Aromatic rings favor the company of greasy side chains, while charged groups need water or a partner of opposite sign. One site on the Smr domain-containing protein from a Saprospirales bacterium presents both on the same set of strands, so a binder has to cover the rings without stranding the charges.

Target sequence: MINPNELWVGDTLQVISIGIVGKYDSHKGSIVIIDCKGNKISADKSDIRIYTQPKQEVKIAFEDEVVLKSKIKFNDTLDLHLNILAPHMEHQEQSRILDFQIEKARQFVEDAIENNRSKILIIHGKGSGVLKSETLEMLKDFYKVRYTFDKNDGGATEIWLDI

Starting minibinder, 77 residues: SEEEDAGLSPEERMRRRVERRLAFLAQQYPDLSEYFKAAMEKIMAGEDVKAALDEAENNMGPIPKTLKDMMAQMKAL

Computed backbone of the complex, before any changes:
């Protein structure tokens, strides 16, 4: 089991359960954020290993990353449902799950602004309303957030950004 | 809000007032929300406010007098 505190940005990691390979981005406690060609995914440290690339694969992966990054459209929807966002966290404490979900939502808004997106959608579900409330509170940190609209009968928030 | 409008020209403040009113209407009239949002998009992109509102009103078709009056008020700003 890797120690996330010993990882450096750019370290190549593999998510064992799904086989996806990406670059270490960050971590919060036991949760590691991996950048997979512009798509950030999260995995528990127990589901992560340091990936050693074959010489030819390293070269191909580098060129593919550059090409794919230039051709990959930004995904304007983030689904915070735990089974989609981070199924490995199913047994984590609720406060840690919430912190992780809000961190991912914050990063998504930051990324959307950087990519000049005018409209994005965050799916947080109805549930107890805590995730929705915390998401709306987090959005107040962004002066670029111009308007928000309720979607999916309260299960999502549409966000209009000032570009 | 007045704080959000700090540093804006009078014209930009007026555009923001219209945008906020349209956002309110989009929530108050869910069946017409797409038309109000379409007008908001055009106004945020810098297009003429009256033209954007006229187009939205035309696309909505028949609407209640109360809403028609609200549209006229926005065009007069």
């Amino acid at each position: 089991m890797i120690n996330p505190n010993e990882l450096w940005v750019g370290d190549t990691l593999q998510v064992i359960s799904i086989g996806i390979v990406g670059k270490y981005d960050s971590h919060k406690g036991s949760i590691v954020i991996i950048d997979c060609k512009g798509n950030k995914i999260s995995a528990d440290k127990s589901d992560i290993r340091i990936y050693t690339q074959p010489k030819q694969e390293v070269k191909i992966a580098f060129e593919d990353e550059v090409v794919l990054k230039s051709k990959i459209k930004f995904n304007d929807t983030l689904d915070l449902h735990l089974n989609i966002l981070a199924p490995h966290m199913e047994h984590q404490e609720q406060s840690r799950i919430l912190d992780f979900q809000i961190e991912k939502a914050r990063q998504f808004v930051e990324d959307a602004i950087e990519n000049n997106r005018s409209k994005i959608l965050i799916i947080h579900g109805k549930g107890s309303g805590v995730l929705k409330s915390e998401t709306l509170e987090m959005l107040k940190d962004f002066y670029k957030v111009r308007y928000t609209f309720d979607k999916n009968d309260g299960g999502a928030t549409e966000i209009w950004l000032d570009i | 809000s007045e704080e959000e409008d700090a540093g804006l020209s009078p014209e930009e403040r007026m555009r923001r007032r219209v945008e906020r009113r349209l956002a309110f209407l989009a929530q108050q009239y869910p069946d017409l929300s797409e038309y109000f949002k379409a007008a908001m998009e055009k106004i945020m992109a810098g297009e003429d406010v009256k033209a954007a509102l006229d187009e939205a009103e035309n696309n909505m078709g028949p609407i209640p007098k109360t809403l028609k009056d609200m549209m006229a008020q926005m065009k007069a700003l």

Every structure and binding outcome here came from computation, not experiment.

In the starting model, the binder's first helix laid Ala23 and Ala26 against the target's aromatic pair, Tyr147 and Phe149, with Arg16 and Glu19 beside target Arg146. From the second helix, Lys37, Met40, Glu41 and Met44 gathered around target Trp160. Throughout, residues numbered above 100 belong to the target, and all changes are in the binder. Each step was built on, and compared with, the best design so far, called the reference.

## Step 1: Around the target's arginine

After p.Arg16Tyr + p.Glu19Lys + p.Met44Lys, the binder was predicted to hold the target far more loosely than the starting design. No reliable pose emerged. All the original side chains had touched target Arg146, Glu19 through a salt bridge. The new lysines would bring positive charge to an already positive spot, a plausible source of repulsion.

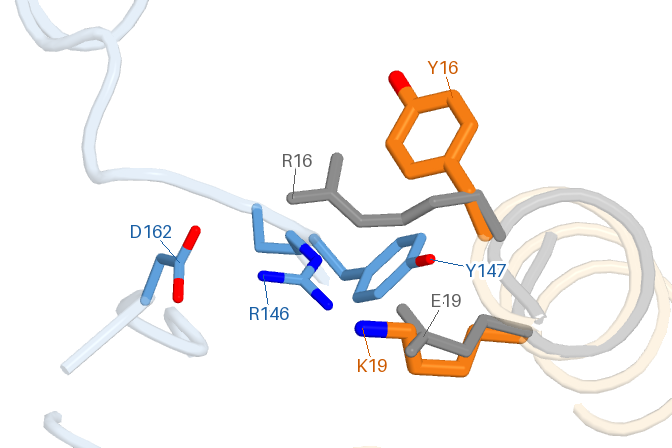
Changes p.Arg16Tyr + p.Glu19Lys, overlaid on the earlier pose near Arg146, Tyr147 and Asp162, with old side chains in gray, new ones in orange and target residues in blue. Only one of the repeated predictions is pictured each time, with dashes for its possible hydrogen bonds; a bond that most other predictions lack is treated as absent in the text.

## Step 2: An amide and a branched chain

Where p.Glu19Gln + p.Ala26Ile was made, predicted affinity fell steeply. The model could not place the binder with confidence. Glutamine might preserve Glu19's hydrogen bond to Tyr147, but it cannot form the salt bridge with Arg146. Isoleucine also needs much more room than the alanine that had rested on Phe149. Either change could have been responsible.

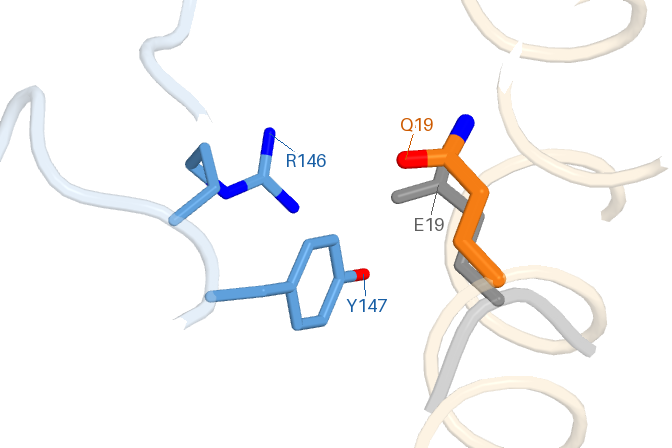
The p.Glu19Gln change beside target Arg146 and Tyr147.

## Step 3: A change on each helix

Once p.Glu19Met + p.Lys37Arg was introduced, the design became a much weaker binder in the prediction. Its position on the target was uncertain. Methionine offers neither Glu19's charge nor its strong hydrogen bonding. Arginine keeps the charge with which Lys37 paired with Glu158, but its broad tip may fit differently beside Phe149 and Trp160.

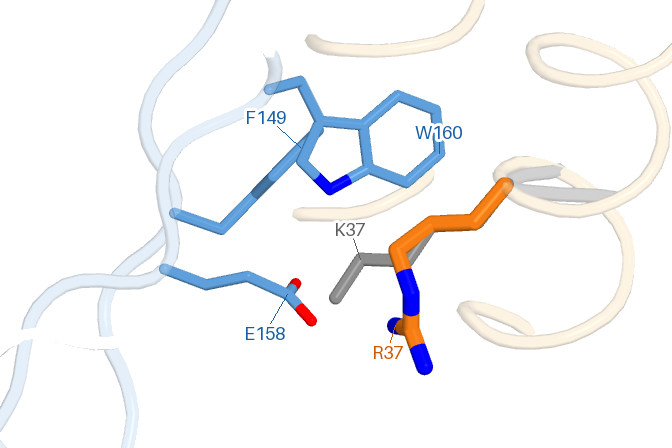
The p.Lys37Arg change overlaid on the earlier pose, with target Phe149, Glu158 and Trp160.

## Step 4: Conservative polar swaps

From what the model said, p.Arg16Gln + p.Glu19Asp + p.Glu41Gln likely diminished binding severely. There was no dependable pose to inspect. Replacing Arg16 removed a positive charge from beside Arg146, which sounds helpful. However, aspartate has a shorter reach than Glu19, and a neutral residue 41 gives up the salt bridge to Lys119, so these modest swaps may have weakened charge pairing on both helices.

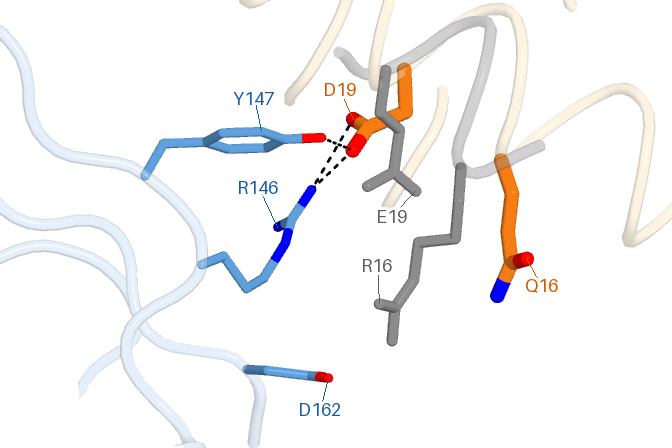
Changes p.Glu19Asp + p.Arg16Gln near target Arg146, Tyr147 and Asp162.

## Step 5: Proline and isoleucine

Versus the reference, p.Ala23Pro + p.Glu41Ile was predicted to bind far worse. The complex did not settle into a trustworthy arrangement. Ala23 had nestled against Tyr147 and Phe149, and proline, lacking a backbone NH, could distort the helix there. Isoleucine might still touch Trp160 as Glu41 had, but it offers Lys119 no opposite charge.

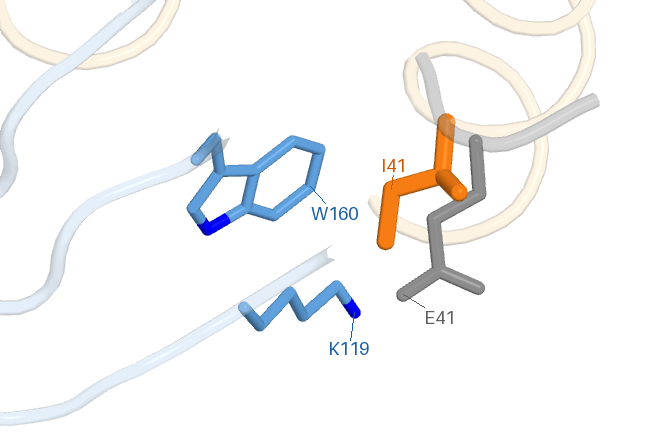
The p.Glu41Ile change superimposed on the earlier pose, beside target Lys119 and Trp160.

## Step 6: Lengthening residue 33

After p.Ser33Gln, the modelled binder held the target more tightly than the reference did. Ser33, on the second helix, had made no lasting contact. The longer glutamine lay against Phe149 and hydrogen-bonded to the backbone of Asp150, while neighboring Glu34 gained a salt bridge with Lys151.

Glutamine seems well suited here, with a carbon stem for the ring and an amide tip for the strand. Glu19 lost its packing against Tyr147, and Ala23 against Phe149, but the trade was evidently favorable. This design became the reference.

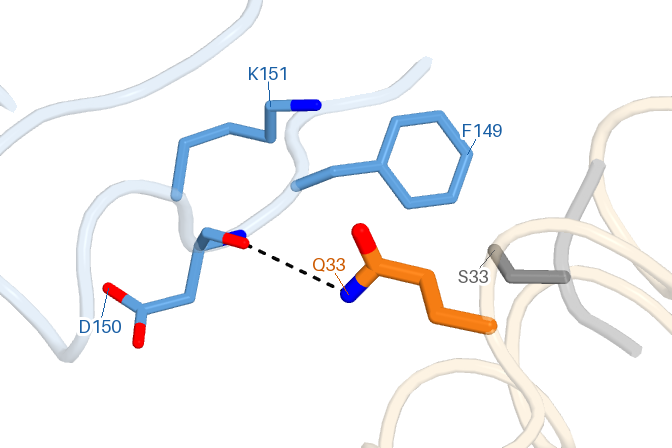
The p.Ser33Gln change with target Phe149, Asp150 and Lys151.

## Step 7: Beside the tryptophan

Where p.Lys37Arg + p.Met44Ala was made, computed affinity dropped sharply. Arg37 kept the Glu158 salt bridge and the contact with Phe149, but no longer leaned on Trp160. Ala44 only grazed that ring, whereas methionine had covered both it and Arg146.

The salt bridge from Glu34 to Lys151 also vanished, and a new one from Arg16 to Asp162 did not compensate. Uncovering Trp160 is a likely cause, and both changes contributed to that.

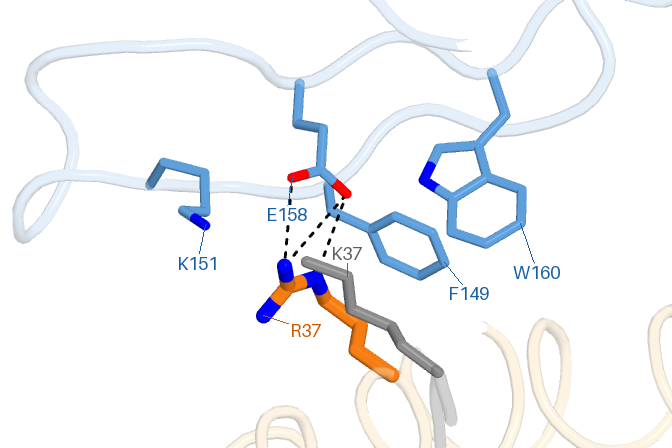
The p.Lys37Arg change among target Phe149, Lys151, Glu158 and Trp160.

## Step 8: Basic swaps and a ring

Once p.Arg16Lys + p.Glu34Phe + p.Lys37Arg was introduced, the design was expected to be a far weaker binder. No convincing pose was found. The swaps at 16 and 37 preserved charge, but phenylalanine removed the acid that had paired with Lys151. That may have left the like charges of Lys151 and binder residue 37 less well balanced.

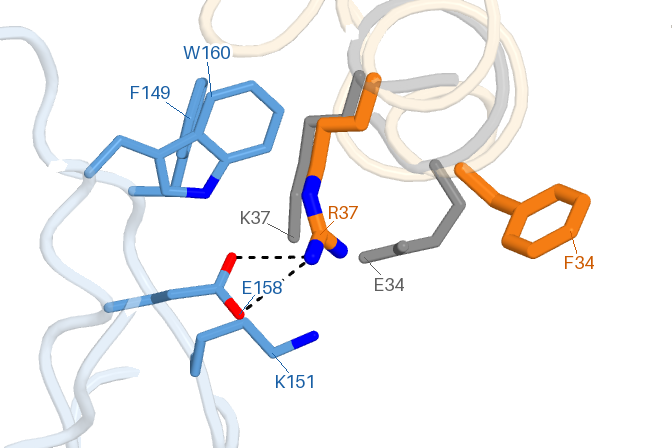
Changes p.Lys37Arg + p.Glu34Phe near target Phe149, Lys151, Glu158 and Trp160.

## Step 9: Histidine at 33

According to the model, p.Gln33His likely reduced binding by a large margin. Histidine still touched Phe149, but the hydrogen bond to the Asp150 backbone was gone. Because this change came alone, it suggests that touching the ring is not enough: glutamine's flexible chain can apparently deliver a polar group where histidine's rigid ring cannot.

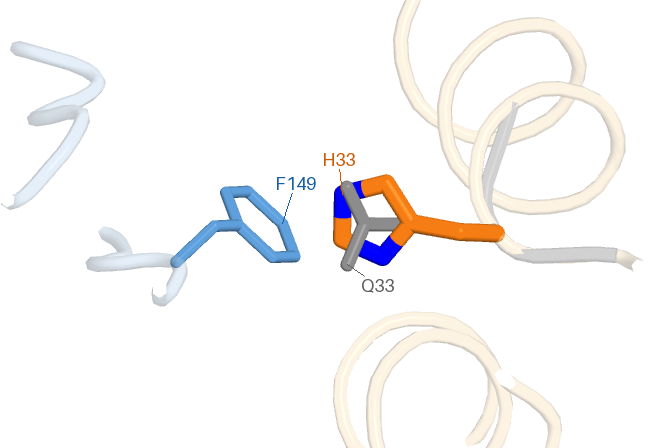
The p.Gln33His change beside target Phe149, with the old binder overlaid on the new pose.

## Step 10: Along the second helix

Against the reference, p.Gln33Glu + p.Glu34Tyr + p.Met40Ala bound far worse in the prediction. The binder had no well-defined placement. Glutamate has glutamine's shape but cannot donate a hydrogen bond, and tyrosine cannot replace Glu34's charge opposite Lys151. Met40 had spanned Tyr147, Phe149 and Trp160, so alanine probably left a hollow in the middle of the interface.

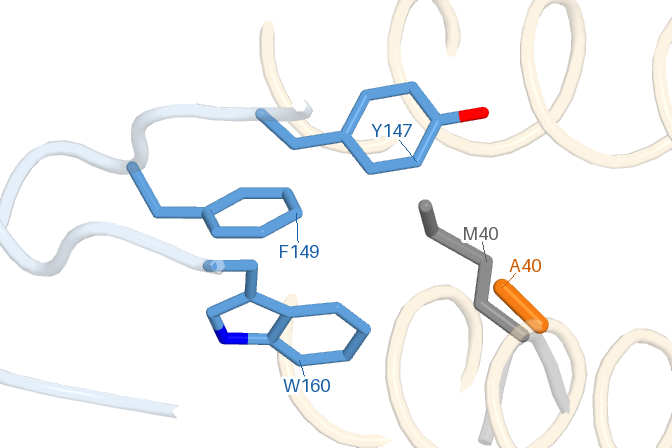
The p.Met40Ala change laid onto the earlier pose, with target Tyr147, Phe149 and Trp160.

## Step 11: Moving an acid

After p.Glu19Ser + p.Gln33Glu + p.Met44Ile, the predicted grip on the target was much looser than the reference's. With no credible pose, explanations remain tentative. Serine gives up the salt bridge to Arg146, glutamate at 33 would put negative charge near Asp150, and branched isoleucine may not follow methionine's path across Arg146 and Trp160.

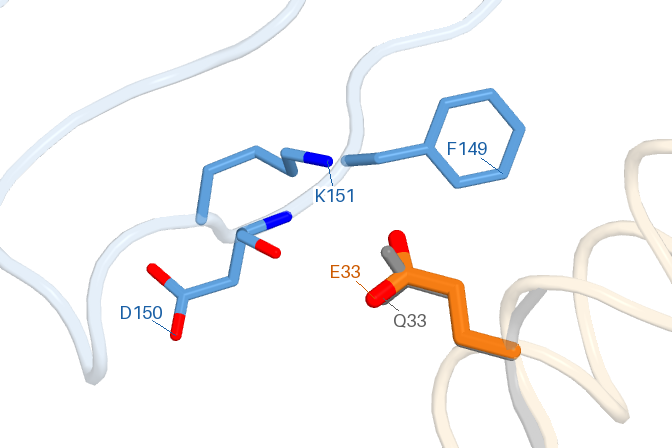
The p.Gln33Glu change overlaid on the earlier pose, near target Phe149, Asp150 and Lys151.

## Step 12: Neighbors 33 and 34

Where p.Gln33Arg + p.Glu34His was made, expected affinity plunged. The model again left the docking unresolved. Arginine can donate hydrogen bonds, but it is longer than the glutamine that had reached the Asp150 backbone. It also adds positive charge near Lys151, just as histidine removes that lysine's acidic partner.

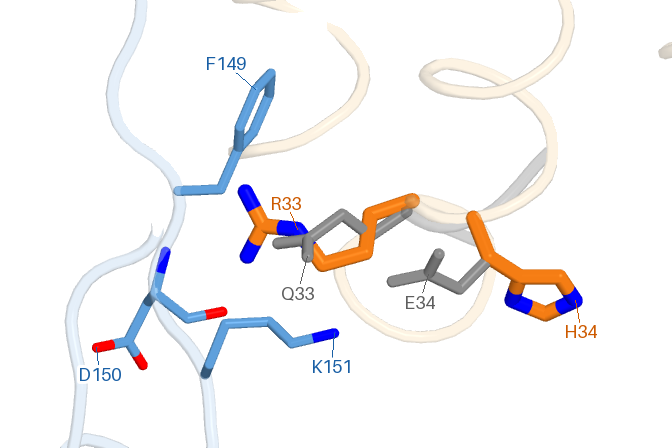
Changes p.Gln33Arg + p.Glu34His superimposed on the earlier pose, with target Phe149, Asp150 and Lys151.

## Step 13: Along the first helix

Once p.Arg21Gly + p.Phe24Lys + p.Gln27Asn was introduced, the design became a tighter binder in the model. Positions 21 and 24 had no persistent target contact before or after. Gln27 had only brushed Thr148, whereas the shorter Asn27 hydrogen-bonded to the backbone of Thr148 and Asp150.

Asparagine's compact amide appears to match the spacing along this strand. It is the most visible explanation, though it was not tested alone. All three changes were carried into the new reference.

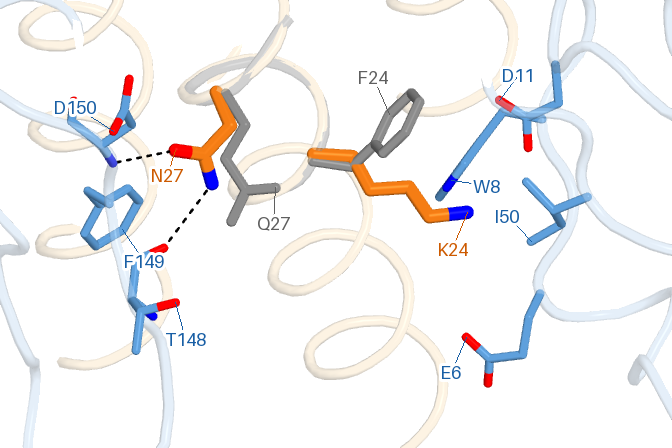
Changes p.Gln27Asn + p.Phe24Lys, with the old binder laid onto the new pose and target residues including Trp8, Thr148, Phe149 and Asp150.

## Step 14: The second and fourth helices

Going by the model, p.Phe36Leu + p.Gln73Lys likely enhanced binding. Neither position made a sustained contact with the target, in its old or new form. Elsewhere, Ala23 regained its contact with Phe149. A small shift in how the helices sat is possible, but the contacts do not establish the cause. Both changes joined the reference.

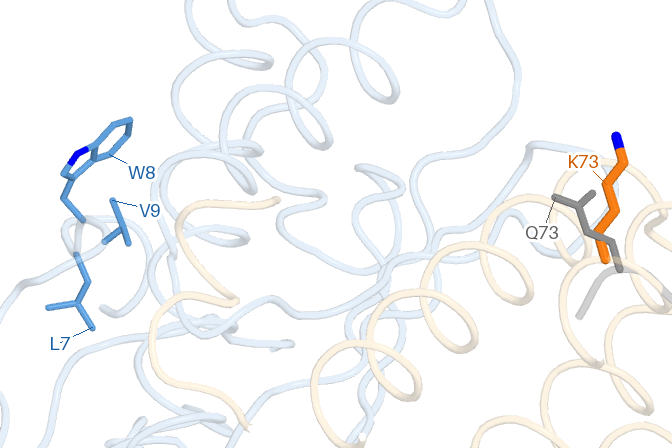
The p.Gln73Lys change with the target's Leu7, Trp8 and Val9.

## Step 15: Leucine at 37

Versus the reference, p.Lys37Leu was computed to bind worse. Leucine kept the contacts with Phe149 and Trp160 and removed the like charge beside Lys151, but it lost the Glu158 salt bridge. Nearby, Glu34 parted from Lys151, and Gln33 left Phe149 while gaining a hydrogen bond to Lys151.

This single change suggests that covering the rings is only part of lysine's job. Its charged tip seems worth keeping despite the positive neighbor.

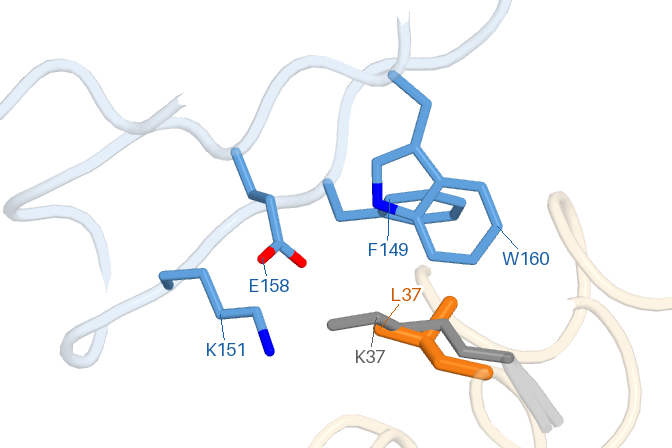
The p.Lys37Leu change among target Phe149, Lys151, Glu158 and Trp160.

## Step 16: Methionines and an alanine

After p.Glu19Met + p.Pro30Ala + p.Gln33Met, the binder was modelled as holding on far more loosely than the reference. Met19 still lay against Tyr147, but lost the hydrogen bond to it and the salt bridge to Arg146. Met33 likewise kept Phe149 but lost the bond to the Asp150 backbone. Position 30 stayed out of steady contact.

Ala23 also slipped off Phe149, and Met44 off Arg146. Greasy contact apparently could not stand in for the polar interactions.

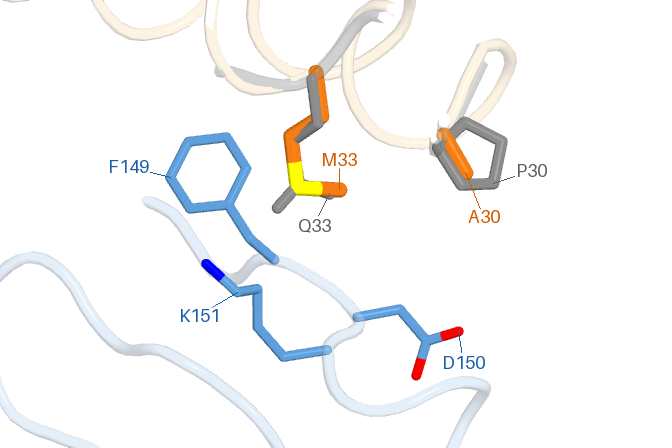
Changes p.Gln33Met + p.Pro30Ala near target Phe149, Asp150 and Lys151.

## Step 17: Either side of the phenylalanine

Where p.Ala26Gln + p.Lys37Arg was made, predicted affinity fell a long way. Gln26 touched Phe149, as alanine had, without adding a hydrogen bond. Arg37 kept Glu158 and Trp160, but left Phe149 and now lay near the positive Lys119 as well as Lys151.

Gln33 also lost Phe149, and Glu34 its salt bridge. The larger side chains may have crowded their neighbors out of position.

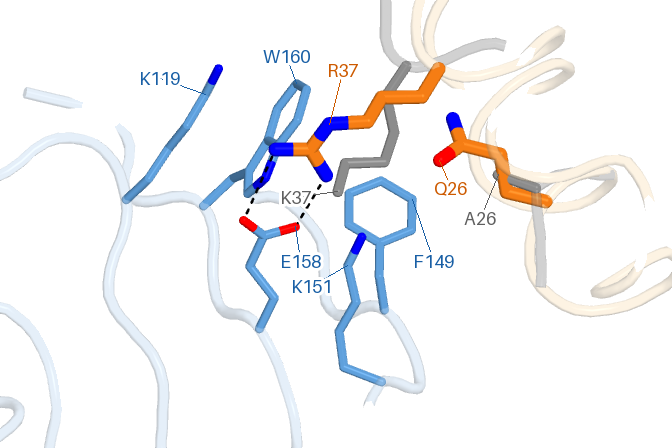
Changes p.Lys37Arg + p.Ala26Gln with target Lys119, Phe149, Lys151, Glu158 and Trp160.

## Step 18: Replacing two lysines

Once p.Lys24Tyr + p.Lys73Glu was introduced, the design was predicted to be neither an appreciably tighter nor a weaker binder. Neither position engaged the target consistently, before or after. Tolerance of a new ring and a reversed charge suggests that these lysines were not essential, and the reference stayed as it was.

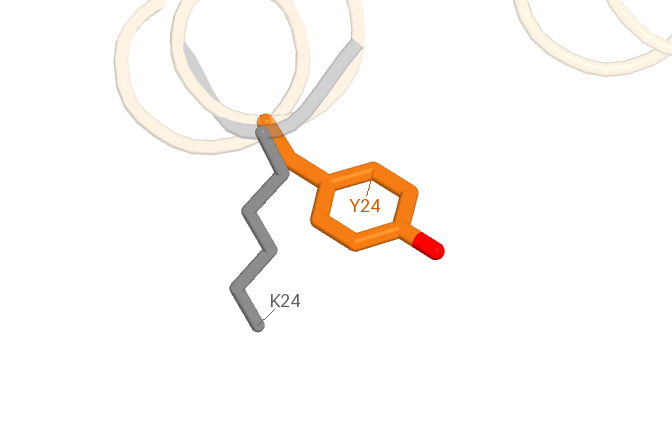
The p.Lys24Tyr change, with no target residue close enough to be drawn.

## Step 19: Facing the tyrosine

By the model's account, p.Glu19Asp + p.Arg20Leu + p.Met40Asn likely diminished binding greatly. No pose could be assigned with confidence. Arg20 had only skimmed Tyr147, so the other changes are the more obvious suspects. Aspartate may fall short of Glu19's partners, Arg146 and Tyr147, and asparagine puts a short polar group where Met40 had lain among the aromatic rings.

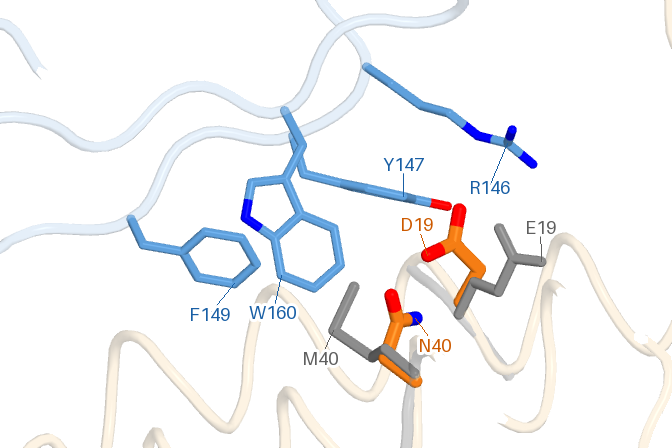
Changes p.Met40Asn + p.Glu19Asp overlaid on the earlier pose, with target Arg146, Tyr147, Phe149 and Trp160.

## What this target wants

The best design came from step 14 and carried p.Arg21Gly + p.Phe24Lys + p.Gln27Asn + p.Ser33Gln + p.Phe36Leu + p.Gln73Lys. It was predicted to bind far better than the starting design, with a confidently modelled interface.

Final sequence: SEEEDAGLSPEERMRRRVERGLAKLANQYPDLQEYLKAAMEKIMAGEDVKAALDEAENNMGPIPKTLKDMMAKMKAL

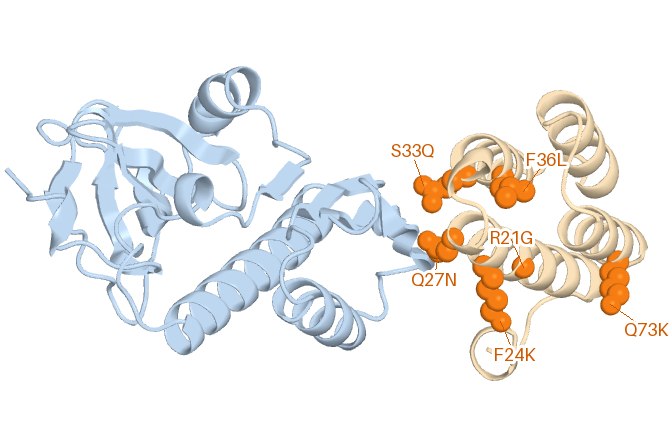
The whole final complex, with the target in pale blue, the binder in pale orange and side chains that differ from the start as orange spheres.

The predictions favor a binder that covers the target's Tyr147, Phe149 and Trp160, using small alanines at 23 and 26 and flexible methionines at 40 and 44. Beside that patch, they favor neutral amides that reach the target's backbone: Asn27 to Thr148 and Asp150, and Gln33 to Asp150. The evidence is clearest at 33, where glutamine beat both serine and histidine in single changes.

The favored charges are Glu19 opposite Arg146, Glu34 opposite Lys151, Glu41 opposite Lys119, and Lys37 opposite Glu158, with that lysine's stem resting on the rings. Positions 24 and 73 appear more forgiving.

The predictions argue against trading these polar groups for purely greasy ones, shrinking the methionines, or replacing the alanines with larger residues. Even look-alike swaps deserve caution: every design with Asp19 or Arg37 fared far worse, as did every other replacement of Glu19, although these always came with other changes. In these models, the site favored side chains with the right reach as well as the right charge.